The target is a DUF2922 domain-containing protein from Vagococcus; the sequence here may be just one domain of it.

Target sequence: MKKLHLLFLNGEGKTTTLIPSLAKDTLSEEEVQTFMTQLIALNVFEKNGIQKFQHASSAYYSETIRTDIF

Starting nanobody: QVQLVESGGGLVQAGGSLRLSCAASGATSSIVAYTWFRQAPGKEREFVAAVFVLVGYQTYLPSVKGRFTISRDNAKNTVYLQMSSLKPEDTAVYYCGGDPLPGKATAGSIDYWGQGTQVTVSS

This is the structural model for those sequences.
Amino acid sequence: MKKLHLLFLNGEGKTTTLIPSLAKDTLSEEEVQTFMTQLIALNVFEKNGIQKFQHASSAYYSETIRTDIF
Amino acid sequence: QVQLVESGGGLVQAGGSLRLSCAASGATSSIVAYTWFRQAPGKEREFVAAVFVLVGYQTYLPSVKGRFTISRDNAKNTVYLQMSSLKPEDTAVYYCGGDPLPGKATAGSIDYWGQGTQVTVSS
């Protein structure tokens, strides 16, 4: 099962990673960038005066494959 | 064009529960995020919860996290806000909003708004 990793920079320039639990495994670059832009622009994610999602950095899918021998 | 109609508000005692509904109609396939906001008398509108359609992500105002749940019934084109453990400070008019592609989440980010439904929590 592929997991979508969305990497943002917070207000201090440090990486914040979001891994949505139910993301489709076939999202296009445009769809991912649109979501990340909308999440940043919503501008309601703050902790200790620091925006949690300030810039989109990158996104990738990861997958762990288990191959049973027997 | 999208229309949003809120319902389910009312008067409830502290500790009680309500479920708000937001029925969406029209060109709803373009909506990628649904949001609940609330506004108490004399206060600015406050974000409560959002659900993002394409990514399956929900987020909440910290003071309601664990008490409120946003969800979406795709077949009915309806977004819900299940509110439990209600407190007098939750008293407000609750608004449902829709954010279409290519939405901006700034002051003009929500393109469609409902008329609001009153929630009153008595002490």

The site centres on the target's helical stretch from Glu30 to Leu42, flanked by loops and by Leu18 on a strand. All structures and binding outcomes here are computed predictions, not measurements. Numbering is sequential along each chain rather than by an antibody scheme, and substitutions are always in the binder.

## Trial 1: CDR2 and CDR3

Phe52→Leu in CDR2, with Pro100→Gln and Leu101→Tyr in CDR3, ranks worse than the start, which remains the running best. Neither design docks convincingly, so contacts cannot explain the difference.

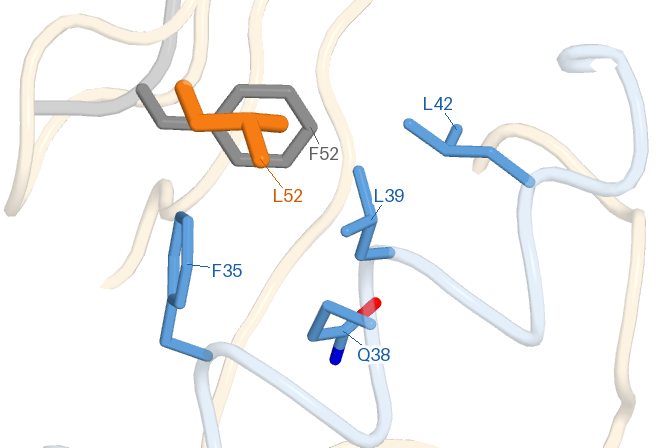
Phe52→Leu near target Phe35, Leu39 and Leu42, with the old side chain gray, the new one orange and target residues blue. These views use one predicted model apiece and draw its polar contacts as dashes; the text follows the consensus of the predictions, so the two can differ.

## Trial 2: Positions 32 and 56

Val32→Thr in CDR1 and Gly56→Asp in CDR2 are predicted to stabilize the complex, and both are carried forward. A defined pose emerges: Thr32 hydrogen-bonds to target Gln38, while Asp56 rests against target Ser21, their backbones hydrogen-bonded. Threonine adds a hydroxyl to a valine-like shape, and replacing glycine may stiffen CDR2; either could account for the gain.

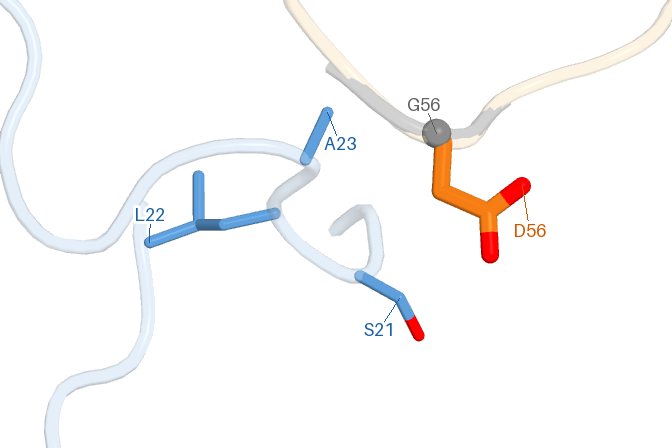
Gly56→Asp beside target Ser21, Leu22 and Ala23.

## Trial 3: Positions 57 and 102

With Tyr57→Thr in CDR2 and Pro102→Ala in CDR3, computed binding falls far below the running best, and the pose becomes uncertain. Tyr57 lies against target Leu18, Phe35 and Leu39, a hydrophobic patch that threonine is probably too short to cover. Pro102 only grazes target Thr37 and Ala41, though it may shape its loop.

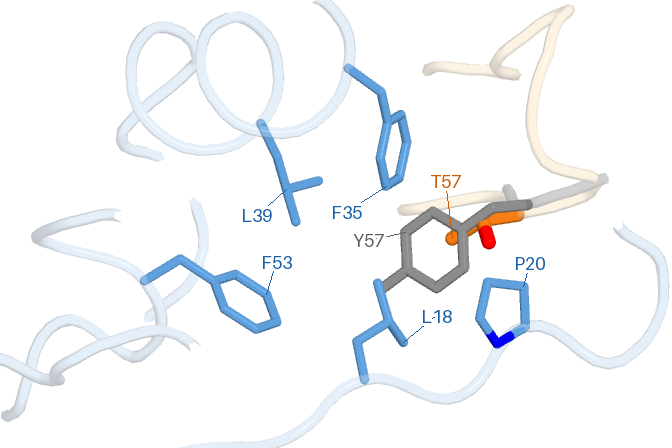
Tyr57→Thr near target Leu18, Phe35 and Leu39.

## Trial 4: Positions 56 and 105

Asp56→Arg and CDR3's Ala105→Phe rank worse, leaving no reliable placement. Arginine could in principle keep the backbone bond to target Ser21, but it reverses the charge and adds length. Phenylalanine may be too bulky where Ala105 meets target Leu42.

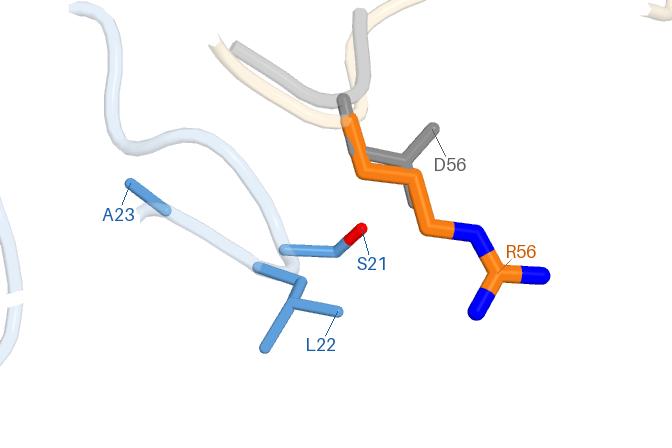
Asp56→Arg beside target Ser21, Leu22 and Ala23.

## Trial 5: Positions 57, 99 and 101

Tyr57→Gly, Asp99→Asn and Leu101→Gln are predicted to destabilize the complex greatly. The binder no longer settles on the target. In CDR3, Asp99 and Leu101 merely brush target Gln38 and Ala41 respectively, so stripping the Tyr57 ring from its hydrophobic patch seems the likeliest cause.

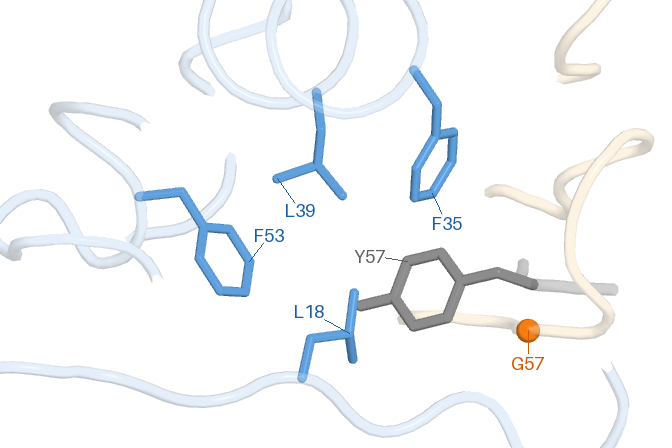
Tyr57→Gly near target Leu18, Phe35, Leu39 and Phe53.

## Trial 6: Positions 55, 57 and 99

The combination of Val55→Thr, Tyr57→Pro and Asp99→Glu ranks far worse and has no dependable pose. CDR2's Val55 sits against target Pro20 and Phe35, nonpolar company for a hydroxyl. Proline removes the aromatic ring and constrains the backbone, while glutamate lengthens the acid near target Gln38.

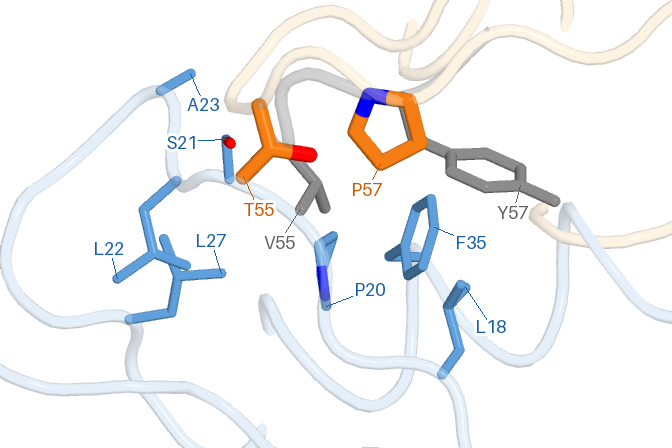
Val55→Thr and Tyr57→Pro, laid onto the earlier pose, near target Leu18, Pro20 and Phe35.

## Trial 7: Three neighbours in CDR2

Computed binding drops steeply with Val55→Glu, Asp56→Ala and Tyr57→Met. No clear pose remains, but glutamate would bring charge to target Pro20 and Phe35, and alanine would offer less surface to target Ser21. Methionine, though hydrophobic, lacks tyrosine's flat face.

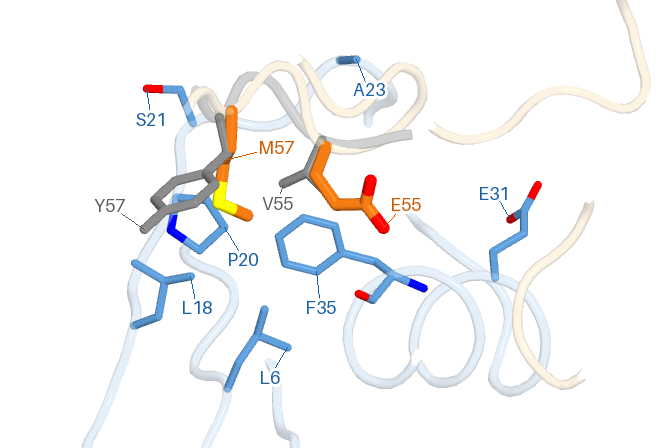
Tyr57→Met and Val55→Glu, laid onto the earlier pose, near target Leu18, Pro20 and Phe35.

## Trial 8: Positions 101 and 107

Leu101→Phe and Ala107→Thr, both in CDR3, rank better and join the running best. Where leucine grazed target Ala41, Phe101 lies along target Glu30, Glu31 and Thr34, plausibly covering their aliphatic parts. Position 107, previously without a steady partner, hydrogen-bonds to the backbone of target Ala41, and binder Asp99 closes up against target Gln38. Either substitution could carry the gain.

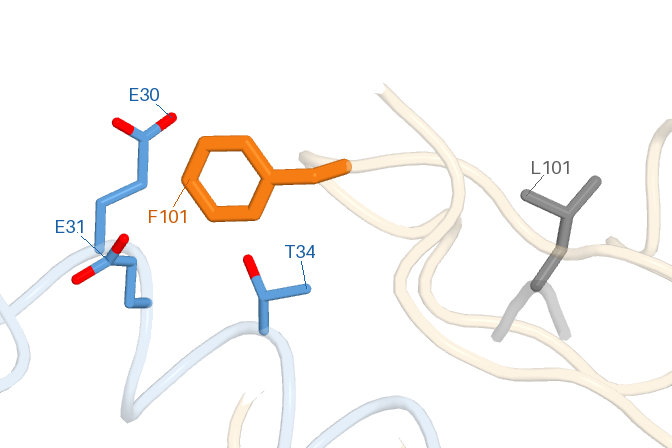
Leu101→Phe at target Glu30, Glu31 and Thr34, with the old binder laid onto the new pose.

## Trial 9: Positions 53, 99 and 102

With Val53→Thr, Asp99→Ser and Pro102→Leu, computed binding goes up, and all three are kept. Asp99's hydrogen bond and packing with target Gln38 give way to backbone hydrogen bonds from binder Ser99 and Pro100, and binder Ala33 now meets the same glutamine. A smaller residue at 99 may let the loops draw closer. Position 53 still only brushes target Ala23, and Leu102 loses proline's faint contacts with target Glu30 and Thr34.

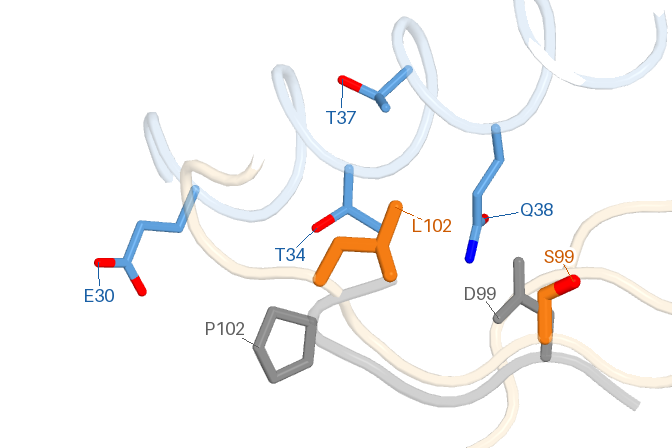
Asp99→Ser and Pro102→Leu near target Glu30, Thr34 and Gln38.

## Trial 10: Positions 52 and 59

Phe52→Leu and Thr59→Ala, both in CDR2, rank far worse than the new running best, and the docking becomes unreliable. Phe52 spans target Phe35, Leu39 and Leu42, successive helical turns that leucine probably cannot cover as fully. Thr59 only skims target Leu39, Leu42 and Val44, but may share responsibility.

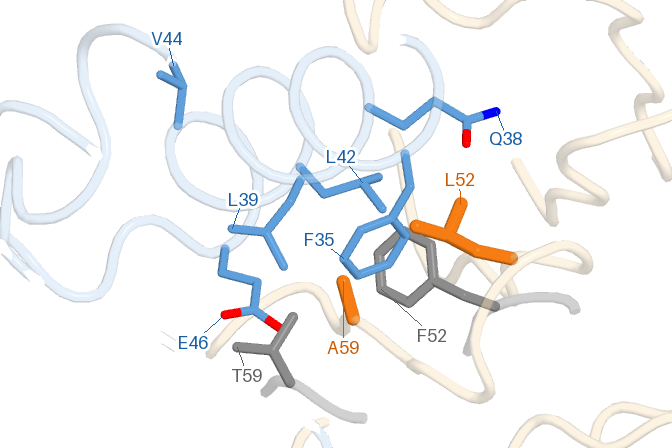
Phe52→Leu and Thr59→Ala near target Phe35, Leu39, Leu42 and Val44.

## Trial 11: Positions 55, 99 and 100

Val55→Ser, Ser99→Leu and Pro100→Met are predicted to destabilize the complex severely, with no settled pose. Serine gives up nonpolar surface against target Pro20 and Phe35. The CDR3 substitutions add bulk and remove proline's rigidity, which could displace the backbone that bonds to target Gln38.

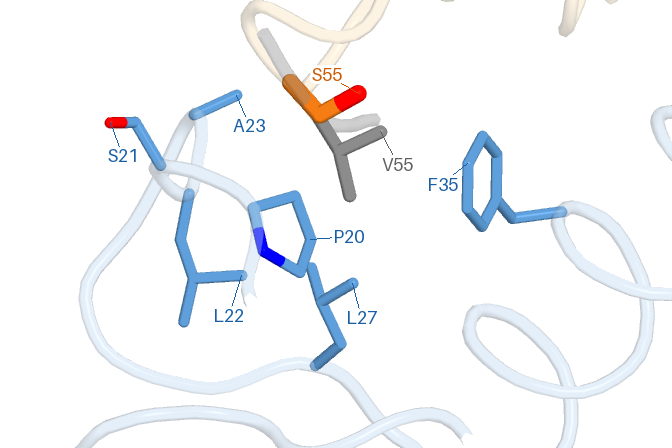
Val55→Ser, laid onto the earlier pose, near target Pro20 and Phe35.

## Trial 12: Positions 54, 99 and 103

Leu54→Gln, Ser99→Phe and Gly103→Asp send computed binding sharply down. Without a trustworthy pose, there are three suspects. Glutamine replaces a nonpolar CDR2 contact with target Glu31 and Thr34, phenylalanine may crowd target Gln38, and aspartate may repel target Glu30, which Gly103 lightly touches.

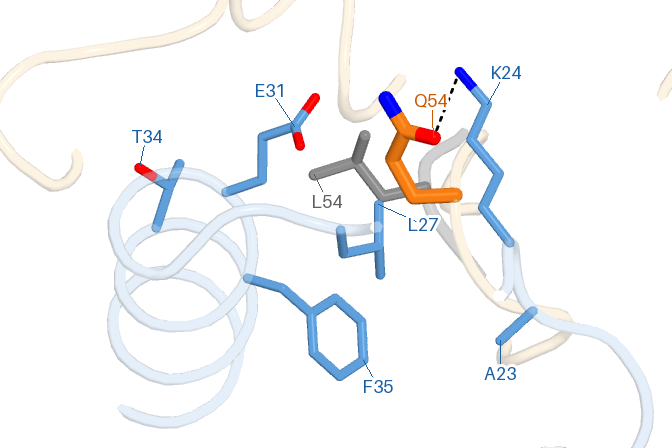
Leu54→Gln near target Leu27, Glu31 and Thr34.

## Trial 13: Positions 99 and 107

The pair Ser99→Tyr and Thr107→Val ranks far worse. Tyr99 leans on target Gln38 and Leu42, but its backbone bond to Gln38 disappears, as does binder Ala33's contact there. Binder Asp56 also slips from target Ser21 to Leu22. Position 107 just grazes target Thr37 before and after, so bulk at 99 is the likelier problem.

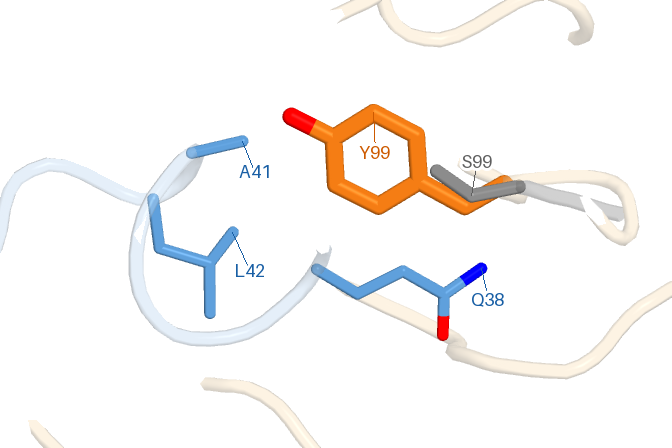
Ser99→Tyr beside target Gln38, Ala41 and Leu42.

## Trial 14: Positions 105 and 106

Ala105→His and Thr106→Glu in CDR3 bring a large predicted destabilization. Position 105 has no steady partner either way, while Glu106 presses against target Thr34, Thr37 and Gln38, where threonine only brushed Thr37. Binder Thr59 gains target Phe45, but Ala33 loses target Gln38 and Asp56 again moves to target Leu22. The added packing may disturb the existing fit.

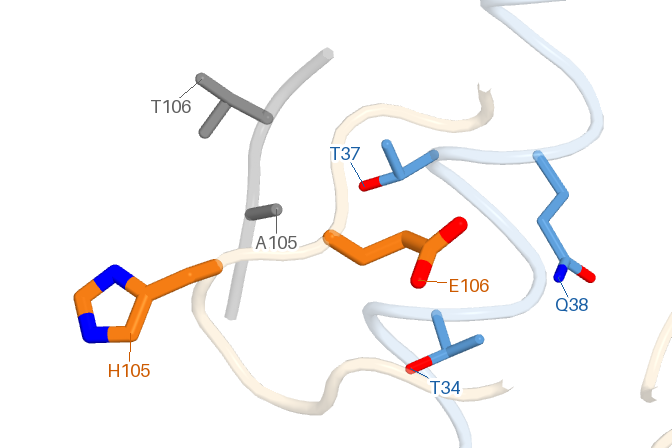
Thr106→Glu and Ala105→His near target Thr34, Thr37 and Gln38, with the old binder laid onto the new pose.

## Trial 15: Positions 54, 57 and 103

Leu54→Val, Tyr57→Gln and Gly103→Met rank far worse, and the binder cannot be placed reliably. Glutamine is a polar substitute against target Leu18, Phe35 and Leu39. Valine shortens the reach toward target Glu31 and Thr34, and methionine may strain a glycine turn.

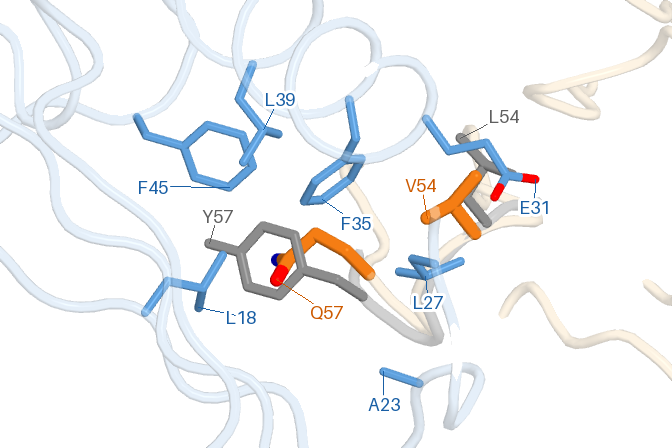
Tyr57→Gln and Leu54→Val near target Leu18, Glu31, Phe35 and Leu39.

## Trial 16: Positions 102 and 105

With the reversion Leu102→Pro and Ala105→Gly, computed binding goes far down. Pro102 settles on target Thr34 and binder Thr59 gains target Phe45, while position 105 stays free. However, binder Ala33 and Pro100 lose their hold on target Gln38, and framework Pro62 leaves target Lys47. Both substitutions alter backbone flexibility, so a reshaped CDR3 is a plausible cause.

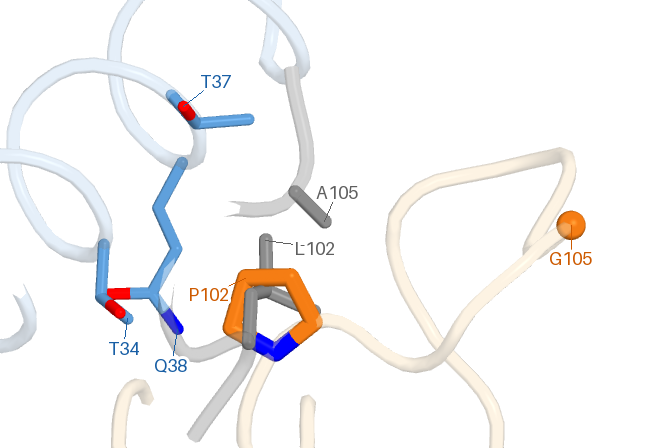
Leu102→Pro and Ala105→Gly near target Thr34, Thr37 and Gln38.

## Trial 17: Positions 55 and 103

Val55→Ala and Gly103→Tyr are predicted to destabilize the complex greatly. Ala55 still meets target Pro20 and Phe35, but the pose shifts, and position 103 grazes target Ala41 and Leu42 instead of Glu30 and Thr34. Binder Asp56 gains hydrogen bonds to target Ser21 and Leu22. These apparently fail to compensate as Ala33 leaves target Gln38 and framework Phe47 leaves target Leu42 and Val44.

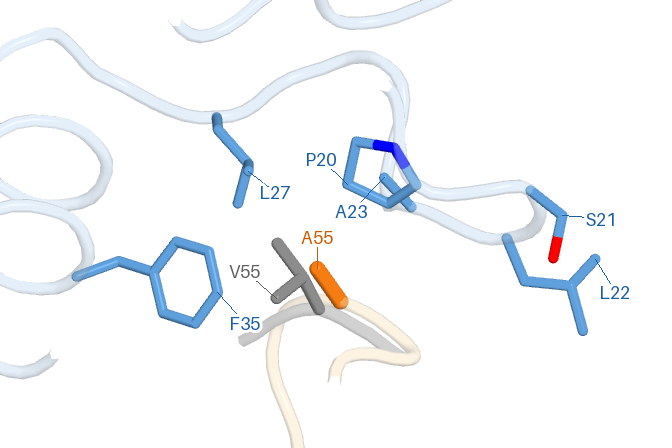
Val55→Ala near target Pro20 and Phe35.

## Trial 18: Positions 103 and 104

Gly103→Arg and Lys104→Gly rank worse. Lys104's contact with target Glu30, a complementary pairing of charges, is lost, and both positions end up skimming target Ala41 in a shifted pose. Binder Leu54, Tyr57 and Phe101 gain target Leu27, Phe53 and Gln38 respectively, but binder Ala33, Phe47 and Phe52 lose target Gln38, Val44 and Leu39. Moving the positive charge by one residue seems not to preserve its role.

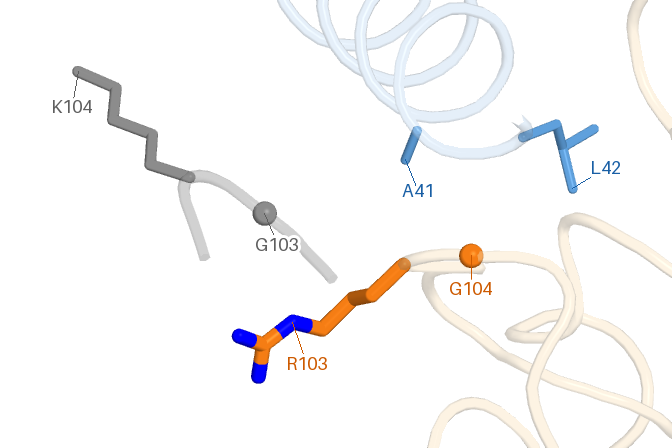
Lys104→Gly and Gly103→Arg near target Ala41 and Leu42, with the old binder laid onto the new pose.

## The resulting design

The overall best comes from trial 9 and carries Val32→Thr, Val53→Thr, Gly56→Asp, Asp99→Ser, Leu101→Phe, Pro102→Leu and Ala107→Thr. It ranks far better than the start, although its interface is predicted with only moderate confidence.

Final sequence: QVQLVESGGGLVQAGGSLRLSCAASGATSSITAYTWFRQAPGKEREFVAAVFTLVDYQTYLPSVKGRFTISRDNAKNTVYLQMSSLKPEDTAVYYCGGSPFLGKATTGSIDYWGQGTQVTVSS

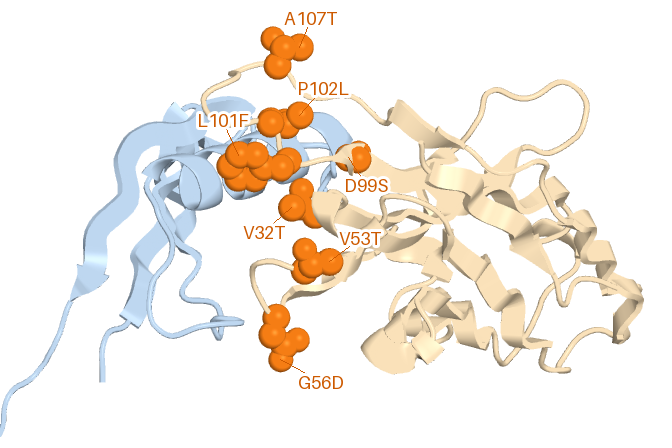
The final complex, with the target pale blue, the binder pale orange and side chains that differ from the start as orange spheres.

## What this target wants

Substitutions always come in groups here, so individual preferences are inferences. The predictions favor a hydrophobic CDR2 face around target Phe35 and Leu39, with aromatic rings at binder positions 52 and 57, leucine at 54 and valine at 55. Framework Phe47 extends that face to target Leu42 and Val44, and Asp56 pairs its backbone with target Ser21.

Target Gln38 is the polar anchor, best met by binder Thr32, Ala33, a small Ser99 and Pro100. At the helix's acidic end, the predictions favor phenylalanine at binder position 101 and lysine at 104. They disfavor designs that shrink the hydrophobic CDR2 side chains or make them polar, put bulk at 99 or 103, or gain new contacts at the expense of those around target Gln38.